Designing a minibinder for an SseB-like protein

A leucine on an exposed strand, flanked by two more leucines and bordered by acidic residues, marks the binding site on this target, a type III secretion system SseB-like protein from Actinomycetes.

Target sequence: MEDLRRFVLDRLAEDEARAGRDELPLLDEAERRGTLAVLRADEGGLLLVPGPAEAQDGQPPVPFAEKAALLREEVVTGADDSTLLLLARAYETDHGWQEEWRTNSPQP

Starting binder, 93 residues: SEEERRAGPITITRRERPGGKRPSLSIVVDVSGMTEEDVDEVVDRVVEIVKREGKFRIIKLFAESPSKAPVMRLLVRKLVRKLREYRAELAAQ

In silico complex, binder last:
Amino acid sequence: MEDLRRFVLDRLAEDEARAGRDELPLLDEAERRGTLAVLRADEGGLLLVPGPAEAQDGQPPVPFAEKAALLREEVVTGADDSTLLLLARAYETDHGWQEEWRTNSPQP
Amino acid sequence: SEEERRAGPITITRRERPGGKRPSLSIVVDVSGMTEEDVDEVVDRVVEIVKREGKFRIIKLFAESPSKAPVMRLLVRKLVRKLREYRAELAAQ
């Protein structure tokens, strides 16, 4: 899964560049579509959900800069395959995305 | 090194980080075998783990099939509410 880890890191970096240009990051676009949800669980902790999730009233979305930094650190420090596969779902339209990554369960 | 504990649908993975940093704590909740009746107990257990271990980096939910979407939504709603309540309690101390 080294290719998958590299893919996710590259996609996060491109999303950070989009944000720097005031463009909608693909991660945020994927959350709007209900592909996955990235929620705040704790100070410095995230809750990742496959598919849409209901937010409670009065809780703001996690700002992109904050979740990108937390996710990049998690990916660099050894996120397992299931976390990488979930994040990769945000980038299914990228030409480097591979069809074998479609599931949340890594194949042996 | 990496340590893993399992308690029903909950798996806790603890990875040591170089340089003496806080260990990386991951909590995975496998919704595949759950029903709506299981949700309250699982939420309470996850919140208890968060309180006991302190800071963690990620909780992720896992479901093998989209047929578990209602259980997943209920779990997420209750978990987010309970964690928000916990954060509010900490801020009031």

Nothing here is measured in a lab: the structures are predicted, and each effect is judged from the computed interface. Every round mutates the baseline, the best binder so far.

1. What comes of R to M at position 57, L to I at 83 and R to L at 84? Binder R57 forms salt bridges with target E73 and E74, L83 rests on target A41, and R84 hydrogen-bonds to target Q56 and Q59. Predicted affinity is far lower. No reliable binding arrangement emerges, so lost polar contacts are only a possible cause, and no single mutation can be blamed.

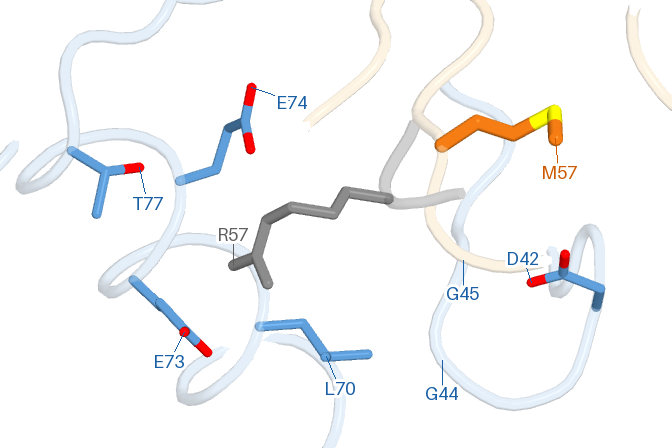
R to M at position 57 near target E73 and E74, with the old side chain gray, the new one orange and target residues blue. In every panel, a dashed line is a polar contact in that particular model; the description keeps to bonds found in a majority of the models.

2. How does L to R at position 61 fare? This strand leucine lies against target L47 and V49 and pairs its backbone with target L48. The mutation is predicted to destabilize the complex. The binder shifts, and arginine reaches target S82 and L86 instead, probably because its charge suits the original nonpolar patch poorly.

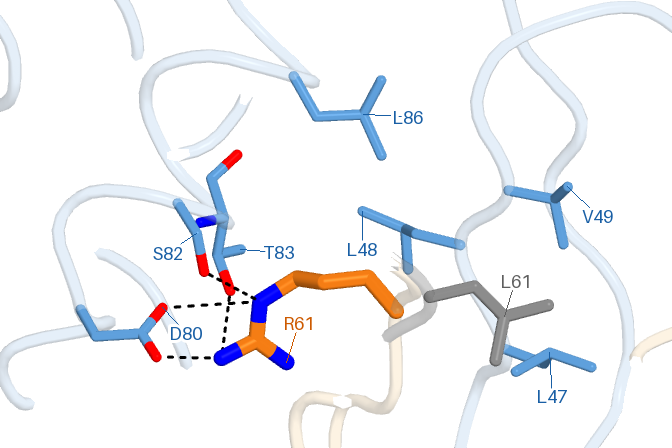
L to R at position 61, with target L47, V49, S82 and L86.

3. What about R to Y at position 87? From the binder's second helix, arginine hydrogen-bonds to the backbone of target A41 and touches target D42. The result is a predicted gain, and this becomes the baseline. Tyrosine lies against both residues, while a shift lets binder K21 and R22 form salt bridges with target E73 and D42, respectively. The benefit may come as much from repositioning as from the ring.

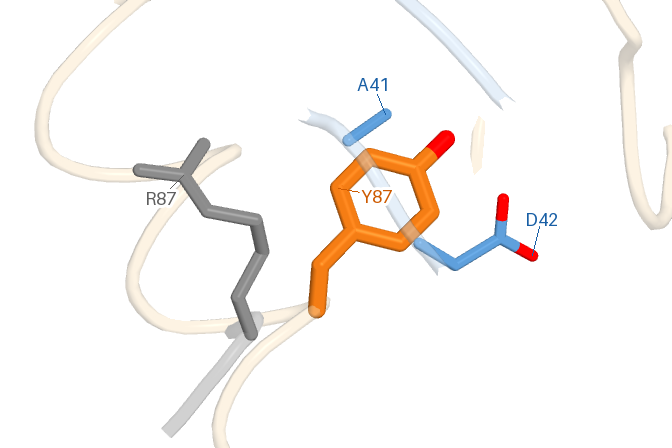
R to Y at position 87 beside target A41 and D42, with the old binder overlaid on the new pose.

4. What does V to F at position 80 do? Valine, on the same helix, touches target V49. This variant is expected to be a much weaker binder. Phenylalanine meets target L39 instead, and binder I58 and F62 lose some packing, suggesting that the ring is too bulky here.

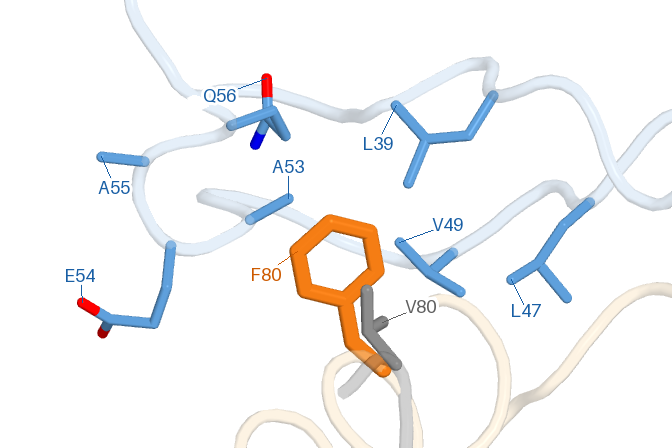
V to F at position 80, with target L39, L47 and V49.

5. What follows from F to L at position 56, E to H at 64 and Y to R at 87? Binder F56 grazes target D42 and G45, E64 grazes target S82, and Y87 covers target A41 and D42. Predicted affinity is higher, and all three carry forward. In a shifted complex, binder L56 contacts target D42, H64 brushes target Q107, and R87 regains its bond to target A41. Binder S26 also bonds to target E74. Since position 87 merely reverts, the advance over the start presumably comes from one or both loop mutations.

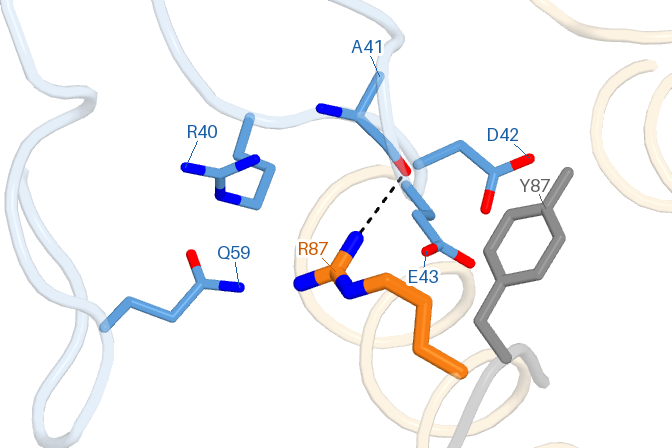
Y to R at position 87 near target A41, D42 and E43, with the old binder overlaid on the new pose.

6. How do K to M at position 60, H to N at 64 and V to I at 80 play out? Binder K60 touches target L48 and T83 and forms salt bridges with target E74 and D80. Binder H64 brushes target Q107, and V80 now touches target Q56. A large predicted gain makes this the baseline. Methionine nestles among target L48, S82, T83 and P106, isoleucine spans target L39, L47 and Q56, and asparagine stays peripheral. Fuller nonpolar packing is the likely reason, though no mutation is tested alone.

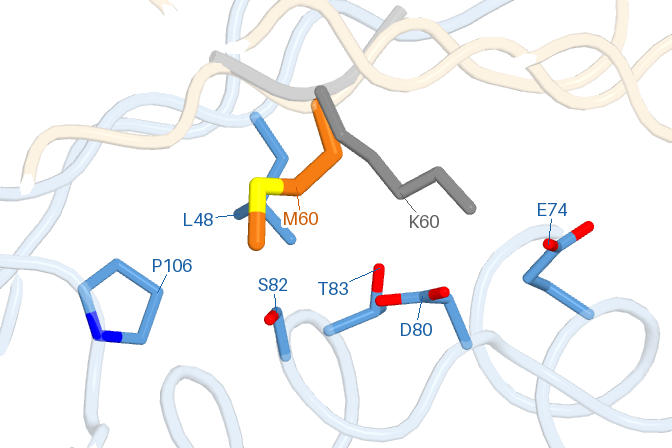
K to M at position 60, with target L48, D80, T83 and P106.

7. What happens with R to L at position 57? Arginine pairs with the charges of target E73 and E74 and bonds to target T77 and the L46 backbone. Predicted affinity is about the same, so the baseline stays. Leucine keeps the backbone bond and leans on target L70, E73 and E74, so packing can apparently stand in for these salt bridges.

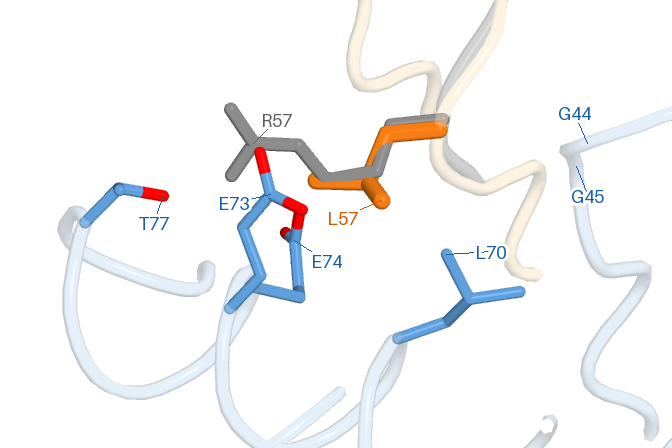
R to L at position 57, with target L70, E73 and E74.

8. What of R to E at position 57, M to I at 60 and R to L at 87? Binder R57 pairs with target E73 and E74, M60 sits between target L48 and P106, and R87 now pairs with target E43. The predicted loss is large. Glutamate keeps only the backbone bond, isoleucine misses target S82 and P106, and leucine touches target D42 and E43 without a salt bridge. Charge repulsion at 57 and shorter reach at 60 may both contribute.

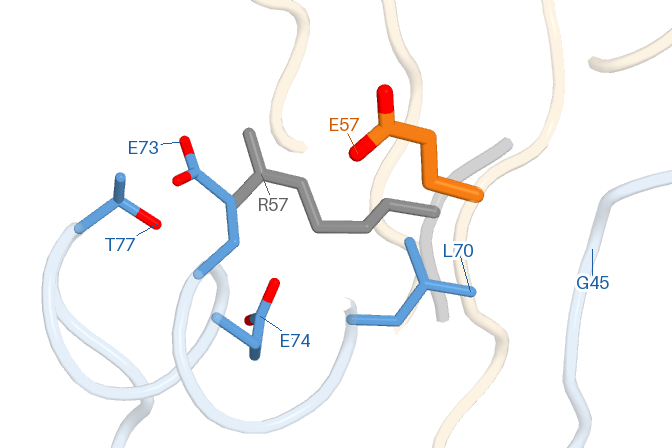
R to E at position 57, with target E73, E74 and T77.

9. Where do R to T at position 15, S to T at 26 and M to I at 60 lead? Binder R15 bonds to the backbone of target T77 and G78, S26 bonds to target E74, and M60 contacts target L48, S82, T83 and P106. Together they are predicted to destabilize the complex greatly. The binder docks differently, with T15 on target G78, T26 still bonded to target E74, and I60 over at target L39. Isoleucine at 60 again accompanies a loss, hinting at a poor fit without proving it.

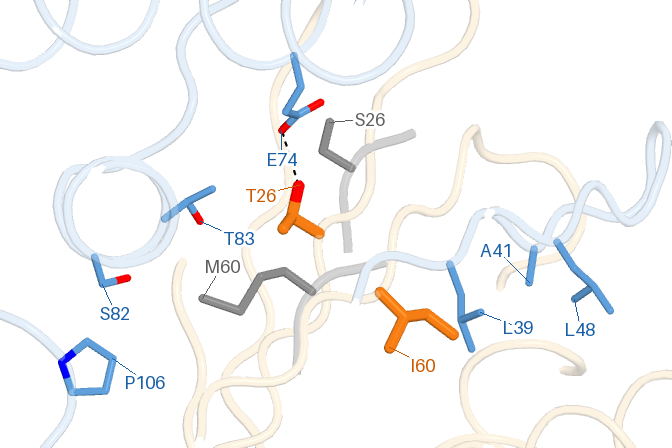
M to I at position 60 and S to T at 26, with target L39, L48 and E74.

10. What is the effect of S to G at position 26, I to Q at 59 and A to V at 63? Binder S26 bonds to target E74 and A63 to the backbone of target Q107. Binder I59 pairs its backbone with target L46 and L48 while covering target L47. Predicted affinity is much lower. Glycine and valine make no lasting contact, and glutamine only skims the target strand. Weakened strand pairing is a plausible cause, though all three sites lose bonds.

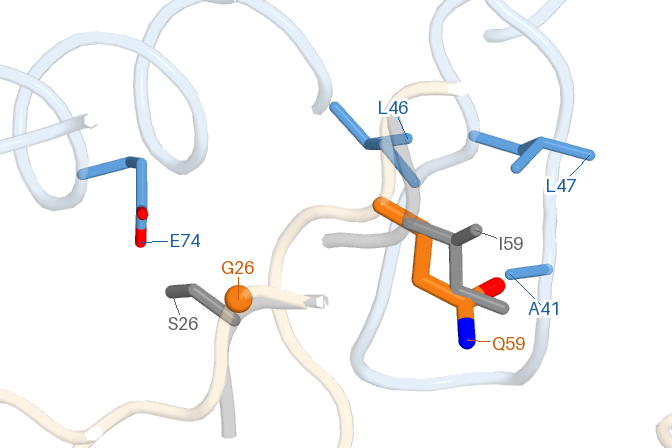
I to Q at position 59 and S to G at 26, with target L46, L47 and E74.

11. How about L to Y at position 61? Leucine contacts target L47 and V49 and the backbone of target L48. A far weaker binder is expected. Tyrosine retains only target L47, and binder V76 also loses target V49. Taken with the arginine variant, this suggests a spot suited to a nonpolar side chain of moderate size.

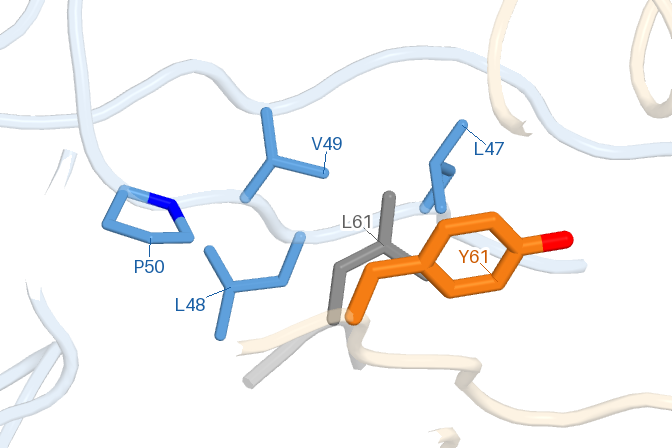
L to Y at position 61, with target L47, L48 and V49.

12. What results from R to Y at position 15, L to R at 56 and R to Y at 57? Binder R15 holds target T77 and G78, L56 touches target D42, and R57 engages target L46, E73, E74 and T77. There is a large predicted loss. In a different docking arrangement, binder Y15 bonds to target E74, Y57 bonds to target A41, and R56 pairs with target E73 but approaches the positive target R40. These contacts apparently cannot replace the original ones.

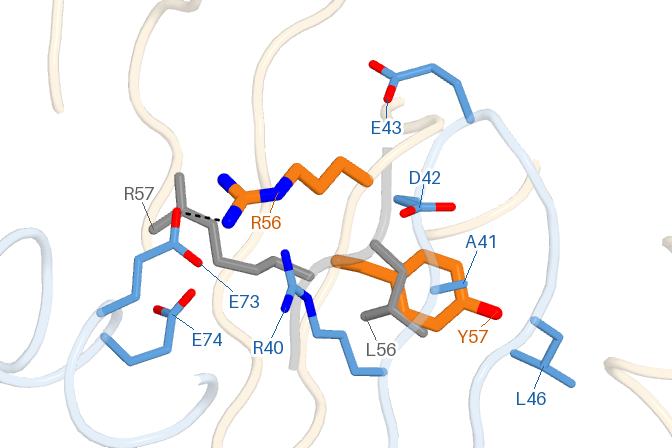
R to Y at position 57 and L to R at 56 near target R40, A41 and E73, with the old binder overlaid on the new pose.

13. What does S to F at position 26 bring? This strand serine hydrogen-bonds to target E74. The mutation is predicted to destabilize the complex severely. Phenylalanine lies against target E74 and T83, and the binder sits differently, probably because the ring needs more room and cannot supply the hydrogen bond.

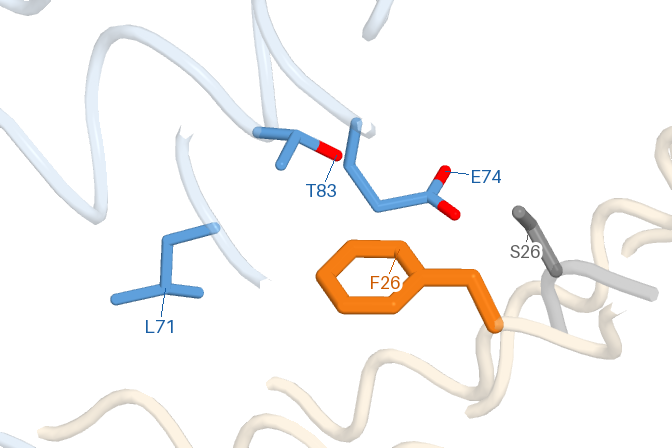
S to F at position 26, with target L71, E74 and T83.

14. How do E to T at position 2, I to F at 58 and R to K at 87 compare with the baseline? Binder E2 grazes target T77, I58 rests on target L46, L48 and E74, and R87 pairs with target E43. Predicted affinity is lower. Threonine has no stable contact, phenylalanine trades target L46 for T83, and lysine moves to target D42. Altered strand packing or the missing salt bridge could be responsible.

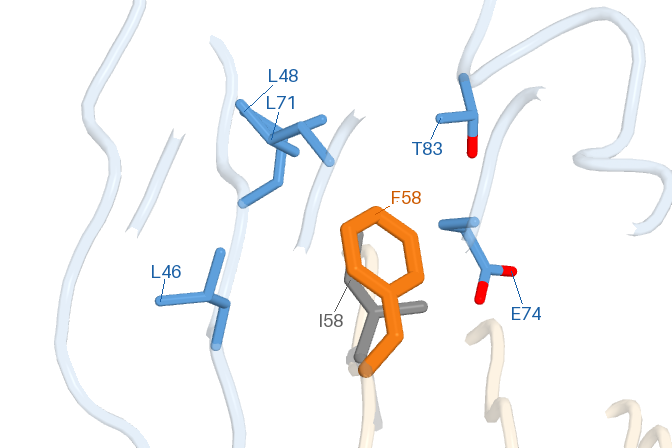
I to F at position 58, with target L46, L48, E74 and T83.

15. What about R to K at position 57, I to L at 59 and R to Y at 84? The side chain of binder R57 engages target E73, E74 and T77, I59 lies along target L46 to L48, and R84 touches target Q59. This variant is expected to be a weaker binder. Lysine keeps target E73 but loses E74 and T77, leucine preserves the strand contacts, and tyrosine finds no steady partner. Since leucine at 57 manages without salt bridges, the contacts do not clearly explain the loss.

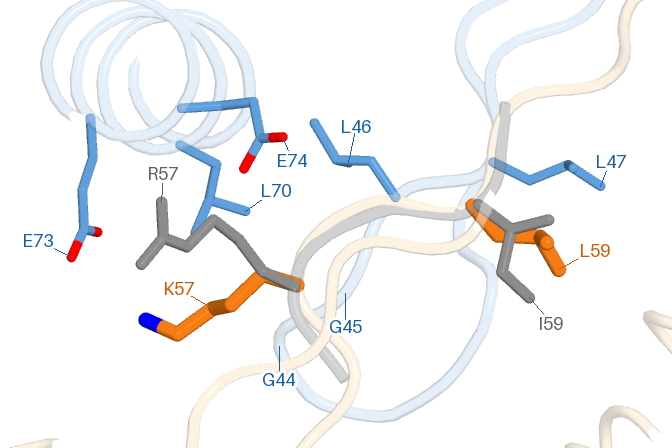
R to K at position 57 and I to L at 59, with target L46, L47, E73 and E74.

16. What comes of R to V at position 73, L to A at 79 and I to K at 80? Binder R73 touches target E54, L79 brushes target L47, and I80 spans target L39, L47 and Q56. Predicted affinity is far lower. Valine hardly reaches target E54, alanine makes no steady contact, and lysine keeps only target L47. The helix likely suffers from thinner packing and a charge beside nonpolar residues.

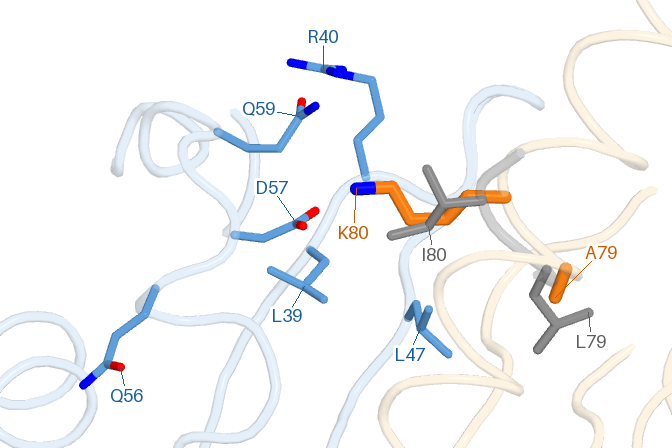
I to K at position 80 and L to A at 79, with target L39, L47 and Q56.

The best design overall comes from round 6, with far higher predicted affinity than the start. It carries F to L at position 56, K to M at 60, E to N at 64 and V to I at 80.

Its sequence: SEEERRAGPITITRRERPGGKRPSLSIVVDVSGMTEEDVDEVVDRVVEIVKREGKLRIIMLFANSPSKAPVMRLLVRKLIRKLREYRAELAAQ

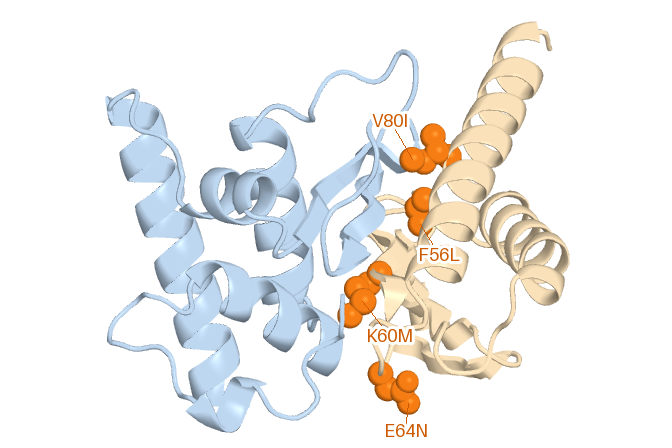
The whole final complex, with the target pale blue, the binder pale orange and side chains that differ from the start as orange spheres.

The predictions favor a binder whose positions 57, 59 and 61 pair their backbones with target L46 and L48, supported by a nonpolar run of binder I58, I59, M60 and L61. They also favor aliphatic helix residues, binder V76 and I80, over target L39, L47 and V49. Around this core, the preferred design has a small hydrogen-bonding residue at 26 for target E74, and arginines at 15 and 87 for the target's T77–G78 backbone and E43. Position 57 accepts arginine or leucine.

The clearest things to avoid are aromatic rings at 26, 61 and 80, and arginine at 61. Combined mutations also argue, less firmly, against glutamate at 57, phenylalanine at 58, glutamine at 59, isoleucine at 60 and lysine at 80.